# Mutations in a minibinder against Piscirickettsia YbeD

Target sequence, YbeD from Piscirickettsia: MKTDNFKELLEENYTWPAEYPFKFIVPKDQIDLVLALFPEQMVKQTPSKKGNYISISCKKWVQSSEAVLALYEQAAQIQGLISL

Starting minibinder sequence: SEIERKRAKARRLMDRMVRRKRRIRRFLLAALAGDSAPIDPEDIAEQEEMARMNEDELIHAFMAAIALQRYVERWYRQGDYDIVIEVLELFLQ

Backbone model:
């Protein structure tokens, strides 16, 4: 969950467009929904020891702080996803 | 029992996560002050990685640790030790 202060941090610390490091943890059965947020991008996937969860890391070029927040809002609709 | 072993393992991983959160805060505060944080003899590689992080990376890492701690504490109280273990093993790797 991200606060209003997060948008201010993005605007203070980035000059857009910029490469933003997205990181999530997600149940394995939701992985295709997460990958759909990063079409044609290099996505690092690390499965948990038992394989029920996957850590997702993707550095994505984004045009604005609003684009970062919109992706977090889309990701939040995925069941069991944790935004890091 | 198997449940008691999982509870103990989940507790140990949660303690490690709290230690990592405290380290991130220490490195963040040092970076904001223009200083270097000293390296403890435990977990040298982890701390060397934190020493290379800038303020934005440290802030994001600290916020992620805070959010994850809230999730795992709730799961632990509910007795959901398997998810605590799996998620923390991912986070702490």
């Amino acid at each position: 969950m991200k606060t209003d202060n997060f948008k201010e941090l993005l605007e203070e610390n980035y000059t857009w467009p910029a490469e933003y490091p997205f990181k999530f943890i997600v149940p394995k059965d939701q992985i295709d929904l997460v990958l759909a947020l990063f079409p044609e991008q290099m996505v690092k996937q690390t499965p948990s020891k038992k394989g029920n969860y996957i850590s997702i890391s993707c550095k994505k070029w984004v045009q604005s702080s609003e684009a970062v927040l919109a992706l977090y809002e889309q990701a939040a609709q995925i069941q069991g996803l944790i935004s890091l | 029992s198997e449940i008691e072993r999982k509870r103990a393992k989940a507790r140990r991983l949660m303690d490690r996560m709290v230690r990592r959160k405290r380290r991130i805060r220490r490195f963040l505060l040092a970076a904001l002050a223009g200083d270097s944080a000293p390296i403890d003899p435990e977990d040298i590689a982890e701390q060397e990685e934190m020493a290379r992080m800038n303020e934005d990376e440290l802030i994001h890492a600290f916020m992620a640790a805070i959010a994850l701690q809230r999730y795992v504490e709730r799961w632990y109280r509910q007795g959901d030790y398997d998810i605590v273990i799996e998620v923390l093993e991912l986070f702490l790797q």

The site combined a helix near the target's N terminus, the strands and loop around its Tyr53, and its C-terminal Ile82 and Leu84. Binder helix 3 lay against the target's helix and C terminus, while binder helix 4 covered the Tyr53 region.

All structures and binding effects described here were computed, and none was measured. Each variant was made from the running best, initially the starting design, and its mutations were carried forward only where stated.

## The strand surface and the N-terminal helix

The first variant had asparagine in place of Leu90, a helix 4 residue that rested against the target's Ile25, Thr46, Ser48, Tyr53, Ile54 and Ser55. With this mutation, predicted binding was far weaker than for the running best. No reliable bound arrangement emerged. A polar amide was probably a poor substitute for leucine on this partly hydrophobic surface, since burying an amide is costly unless it finds hydrogen-bond partners.

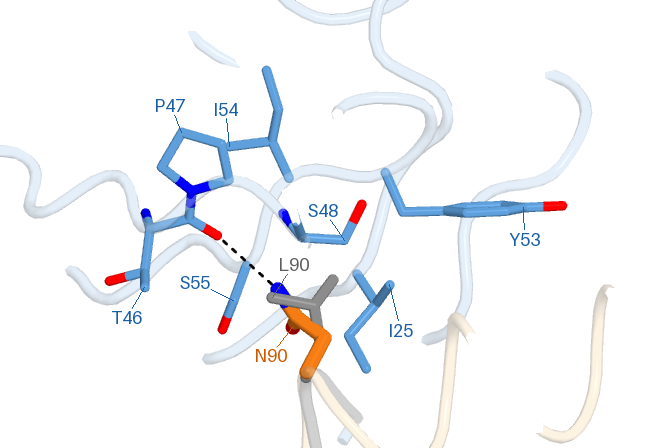
Asparagine (orange) in place of binder Leu90 (gray), with target residues including Ile25, Thr46 and Tyr53 in blue. Here and below, any dashes link polar atoms that lie close in one sampled model; the text goes by what most predictions agree on, which may be fewer bonds.

The next variant combined tyrosine in place of Ile59 with phenylalanine in place of Met63, both on helix 3. The isoleucine had touched target Leu9, while the methionine had no consistent partner. This binder was predicted to outperform the running best, and both mutations were carried forward. Tyr59 reached the target's Asn5, Phe6 and Leu9, and Phe63 met target Lys2. Binder Asn54 also gained contact with target Asn13, and binder Asp56 with target Phe6 and Leu9. The larger rings may have filled space along the target's N-terminal region, although neither could be credited alone.

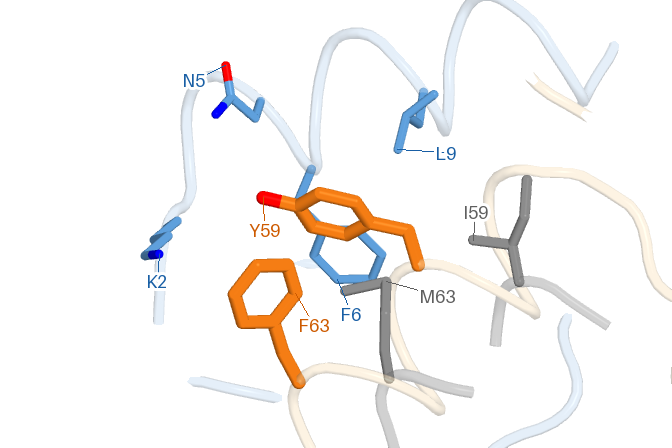
Tyrosine and phenylalanine in place of binder Ile59 and Met63, with target Lys2, Asn5, Phe6 and Leu9.

Tryptophan in place of Asn54 was then paired with leucine in place of Tyr71. The asparagine, in a binder loop, had touched target Asn13, and the tyrosine, on helix 3, target Ile82. Together the mutations greatly reduced predicted binding. The binder could not be placed with confidence. Crowding at the loop or loss of the aromatic contact could have been responsible.

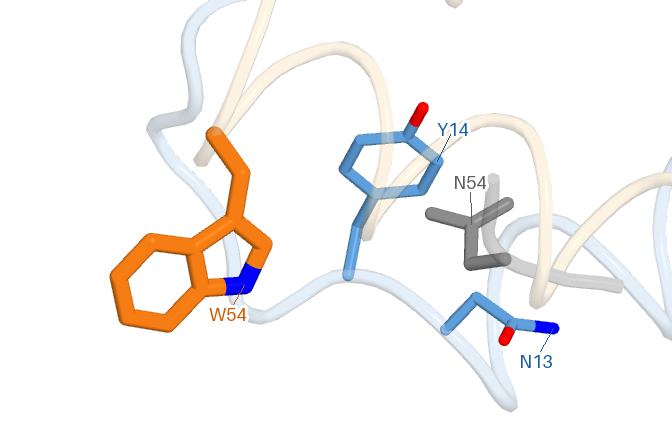
Tryptophan in place of binder Asn54, laid onto the earlier design's pose beside target Asn13 and Tyr14.

## Along binder helix 4

Arginine in place of Ile83 changed a side chain that lay against target Tyr53. With arginine there, computed binding was about the same as for the running best. It kept that contact and added a hydrogen bond to the same tyrosine, while other hydrogen bonds appeared to target Lys2, Thr3 and the Gly51 backbone. These may have done little more than replace bonds to water.

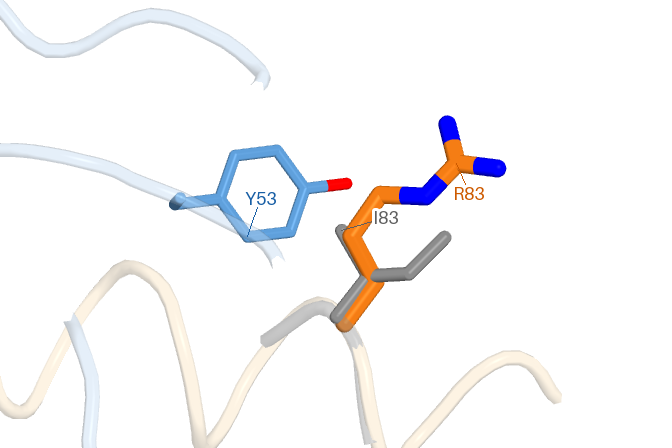
Arginine in place of binder Ile83, with target Tyr53.

Glutamate in place of Asp82 lengthened a side chain that formed a salt bridge with target Lys50. This variant roughly matched the running best in predicted binding. Glutamate kept the bridge and also packed against the lysine, but the bridge between binder Glu89 and target Lys49 disappeared, so gain and loss may have cancelled.

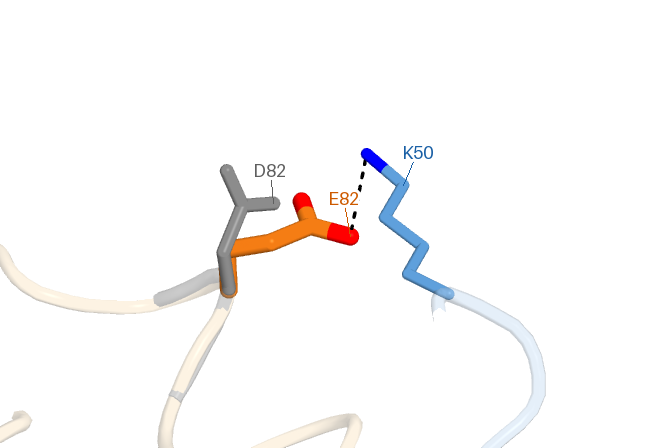
Glutamate in place of binder Asp82, with target Lys50.

Tyrosine in place of Phe91 added a hydroxyl to the ring that touched target Leu84. The mutation boosted predicted binding and was carried forward. Tyrosine touched the same leucine, so the contacts did not explain the gain.

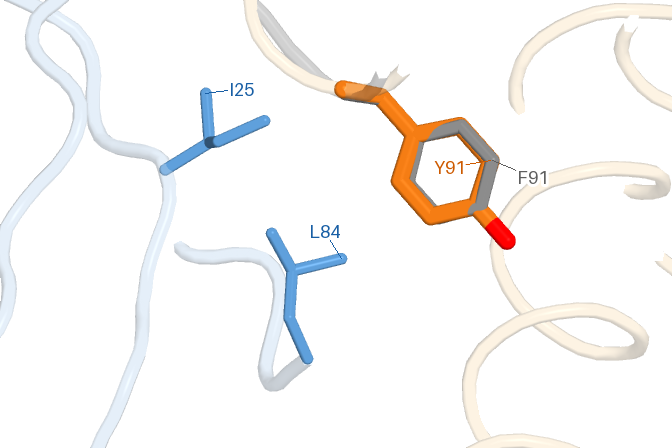
Tyrosine in place of binder Phe91, with target Ile25 and Leu84.

Next came aspartate in place of Glu86. The glutamate had hydrogen-bonded to target Ser48 and Asn52, including the latter's backbone, and lain against target Lys50 and Tyr53. With aspartate there, modelled binding was far weaker than for the running best. The Ser48 bond survived and one formed to the Lys50 backbone, but Asn52 was no longer engaged, and binder Phe63 lost target Lys2. Since the charge was unchanged, shorter reach was the likely cause.

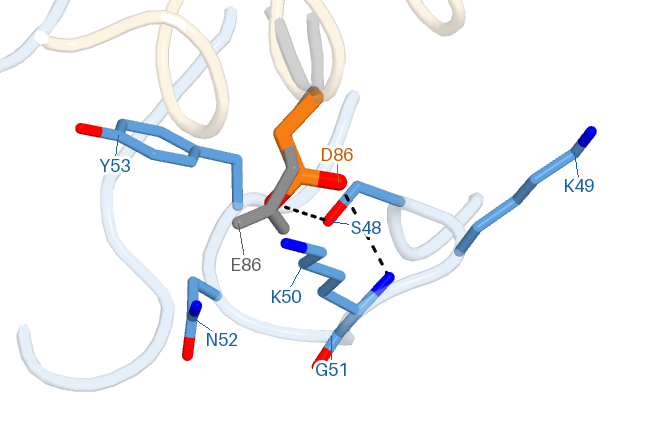
Aspartate in place of binder Glu86, with the target segment from Ser48 to Tyr53.

## The face formed by binder helices 3 and 4

Glutamine in place of Phe63 removed the ring that leaned on target Lys2. This binder was predicted to fall far short of the running best. It had no dependable position on the target, which suggested that this part of helix 3 needed a nonpolar side chain, perhaps partly for the binder's own packing.

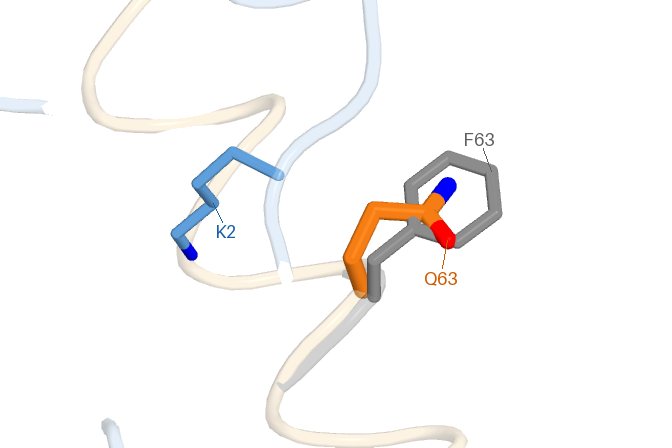
Glutamine in place of binder Phe63, with target Lys2.

Threonine in place of Ala64 came with methionine in place of Leu90. The alanine had touched target Leu84, and the leucine the surface around target Ile25 and Tyr53. The pair sharply reduced computed binding. No convincing complex was obtained. Branched threonine may have been too bulky, or flexible methionine a poorer fit than leucine, but the effects could not be separated.

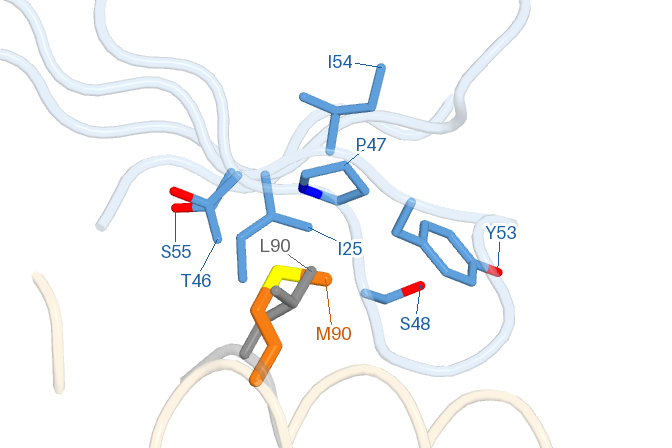
Methionine in place of binder Leu90, with target residues including Ile25, Tyr53 and Ser55.

Arginine in place of Val87 changed another contact with target Tyr53. With this mutation, predicted binding was much weaker than for the running best. The binder sat differently, and the arginine found no lasting partner. Unlike nearby binder position 83, this position apparently could not accommodate a long, charged side chain.

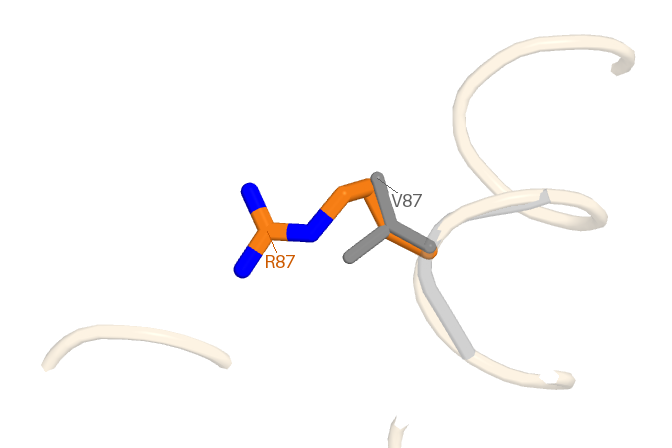
Arginine in place of binder Val87, with the old binder laid onto the new pose and no target residue close enough to draw.

Another variant carried tyrosine in place of Ala64 and methionine in place of Glu86, altering the contact with target Leu84 and the hydrogen bonds to target Ser48 and Asn52. It was predicted to underperform the running best by a wide margin. The binder shifted, and neither new residue touched the target consistently. Added bulk at position 64 and lost hydrogen bonding at position 86 were both plausible causes.

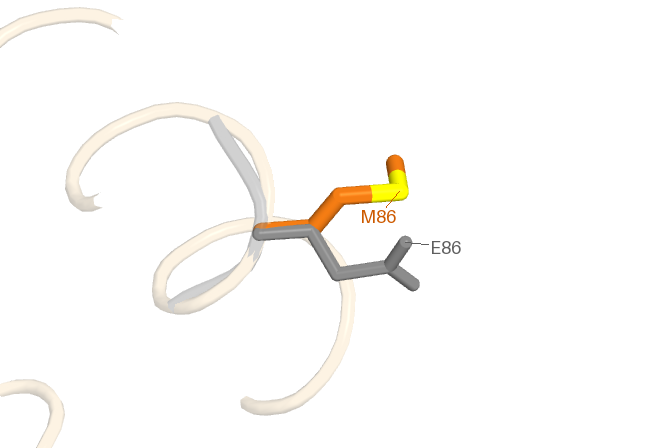
Methionine in place of binder Glu86, with the old binder laid onto the new pose and no target residue within drawing range.

Lysine in place of Tyr59 was combined with tryptophan in place of Ile83. The tyrosine had covered target Lys2, Asn5, Phe6 and Leu9, and the isoleucine had touched target Tyr53. These mutations greatly reduced modelled binding. Tryptophan still met Tyr53, but lysine only grazed Leu9, and binder Asn54 and Asp56 lost contacts along the target helix. That pattern pointed to the missing tyrosine ring, although the tryptophan may have contributed.

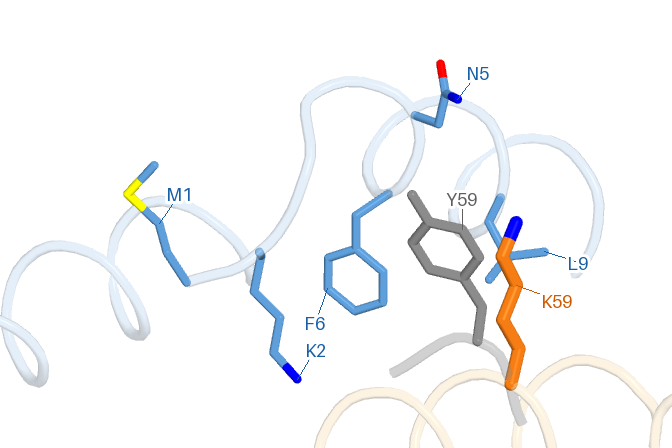
Lysine in place of binder Tyr59, with target Met1, Lys2, Asn5, Phe6 and Leu9.

Methionine in place of Phe63, the neighbour of target Lys2, was tried with asparagine in place of Leu90, which covered the target's strands. With both present, predicted binding was far weaker than for the running best. The binder adopted another orientation, with its Met63 against target Gly80 and Ile82 and its Asn90 lacking a regular partner. This was consistent with the earlier result for Asn90 alone.

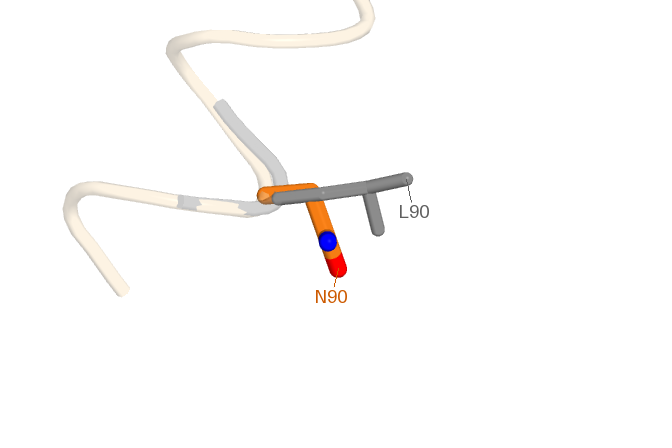
Asparagine in place of binder Leu90, with the old binder laid onto the new pose and no target residue near enough to draw.

## The start of helix 3 and the contacts around target Ser48

One variant had leucine in place of both Asp56 and Glu86. The aspartate had sat among target Phe6, Leu9, Leu10, Asn13 and Tyr14, while the glutamate bonded to target Ser48 and Asn52. This binder fell far below the running best in computed binding. Its placement was uncertain. Leucine could not supply the glutamate's hydrogen bonds, a possible cause that left its effect at position 56 unresolved.

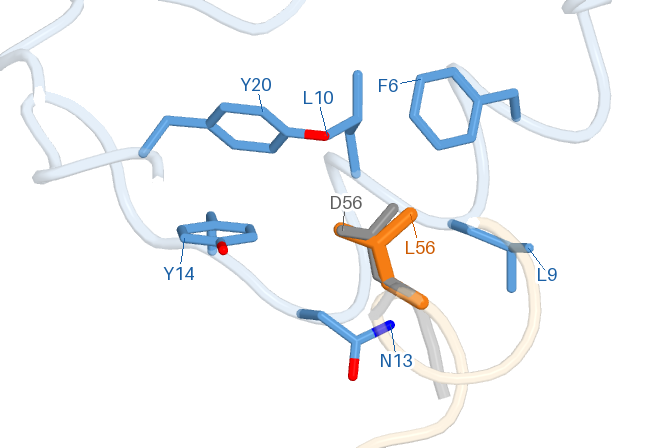
Leucine in place of binder Asp56, with target residues including Phe6, Leu9, Leu10 and Tyr14.

Leucine in place of Glu55 accompanied glutamine in place of Glu86. Glu55 had been near the like charge of target Glu12, and Glu86 bonded to target Ser48 and Asn52. The pair left predicted binding essentially unaltered. Leucine met target Leu9, while binder Tyr59 lost target Phe6. Glutamine preserved the glutamate's contacts, suggesting that length and hydrogen bonding mattered more than charge at position 86.

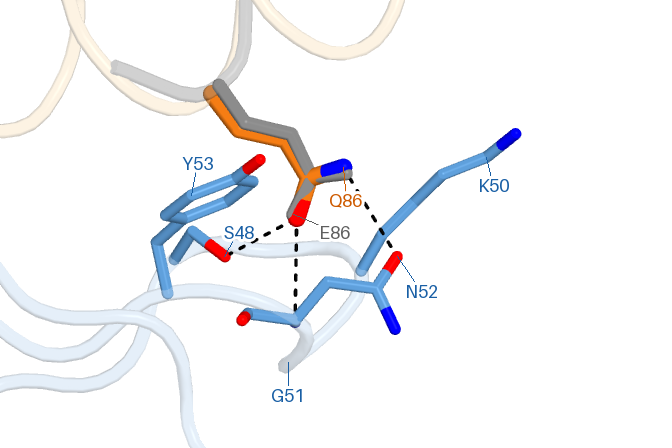
Glutamine in place of binder Glu86, with target Ser48, Lys50, Gly51, Asn52 and Tyr53.

Methionine in place of Asn54 changed only the loop residue that touched target Asn13. With methionine there, modelled binding was far weaker than for the running best. No well-defined complex emerged. As with the earlier tryptophan, a larger, less polar side chain may have disturbed the turn into helix 3, a setting that often suits asparagine.

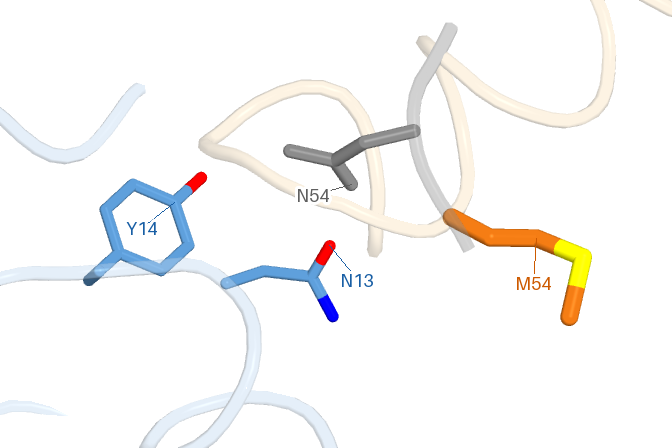
Methionine in place of binder Asn54, laid onto the earlier design's pose beside target Asn13 and Tyr14.

Alanine in place of Asp56 shortened the side chain lying among target Phe6, Leu9, Leu10, Asn13 and Tyr14. This binder was predicted to outperform the running best by a wide margin, and the mutation was carried forward. Alanine touched only Leu9 and Leu10, but binder Asn54 and Glu57 gained hydrogen bonds to target Tyr14, while binder His60 lost one to target Tyr72. Removing a charge from a largely hydrophobic patch probably lowered the cost of burial and let neighbouring residues settle against the target.

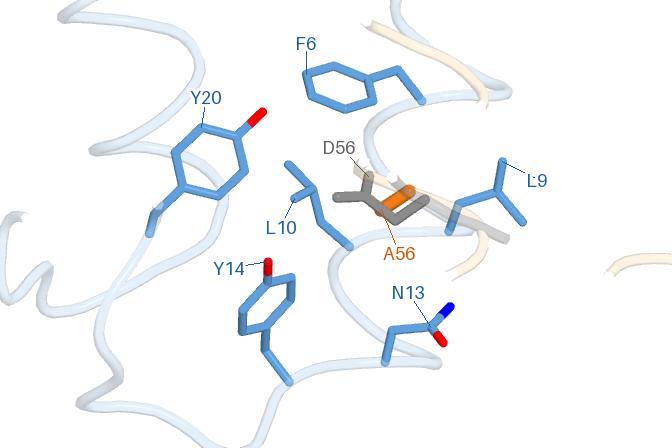
Alanine in place of binder Asp56, with target residues including Phe6, Leu9, Leu10 and Tyr14.

Phenylalanine in place of Leu90 enlarged the side chain resting on the surface around target Ile25 and Tyr53. The mutation reduced predicted binding. The ring kept leucine's partners and added target Pro47, but binder Glu57, Trp75 and Ile83 lost their packing against target Tyr14, Ile82 and Tyr53, respectively. The extra bulk may have propped other parts of the interface apart.

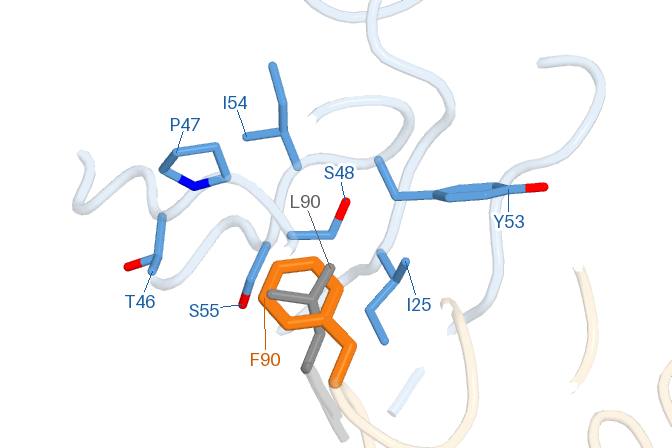
Phenylalanine in place of binder Leu90, with target residues including Ile25, Pro47 and Tyr53.

## The interface as a whole

The best design overall had alanine in place of Asp56, tyrosine in place of Ile59, phenylalanine in place of Met63 and tyrosine in place of Phe91. It was predicted to bind far better than the starting design, and its interface was modelled with confidence.

Final minibinder sequence: SEIERKRAKARRLMDRMVRRKRRIRRFLLAALAGDSAPIDPEDIAEQEEMARMNEAELYHAFFAAIALQRYVERWYRQGDYDIVIEVLELYLQ

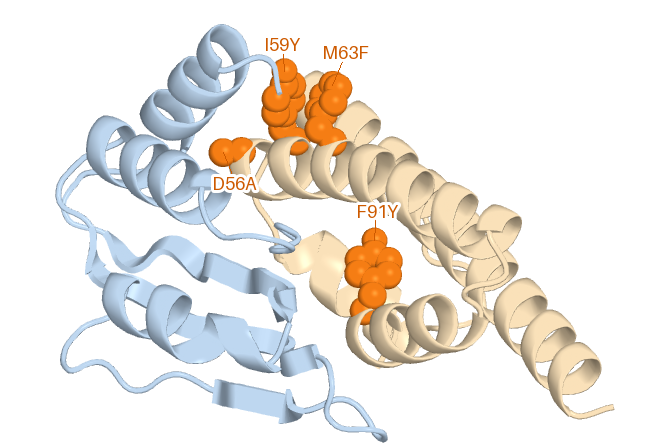
The whole final complex, with the target pale blue, the binder pale orange and side chains that differ from the start as orange spheres.

On binder helix 4, the predictions favored leucine at position 90 against the target's strands, valine over arginine at 87, and tyrosine at 91 beside target Leu84. Position 86 did best with glutamate or glutamine, long and polar enough to bond to target Ser48 and Asn52. Positions 82 and 83 tolerated glutamate and arginine, respectively, without clear gain.

Facing the target's N-terminal region, the predictions favored asparagine at binder position 54, a small uncharged residue at 56, and the aromatic pair at 59 and 63, although Phe63 had no steady target contact in the final model. Alanine remained the safest choice at 64, where larger residues were tried only alongside other mutations. The predictions argued against replacing the nonpolar side chains at 63, 87 or 90 with polar ones, shortening 86, or enlarging 54 or 90, even where extra bulk added a local contact.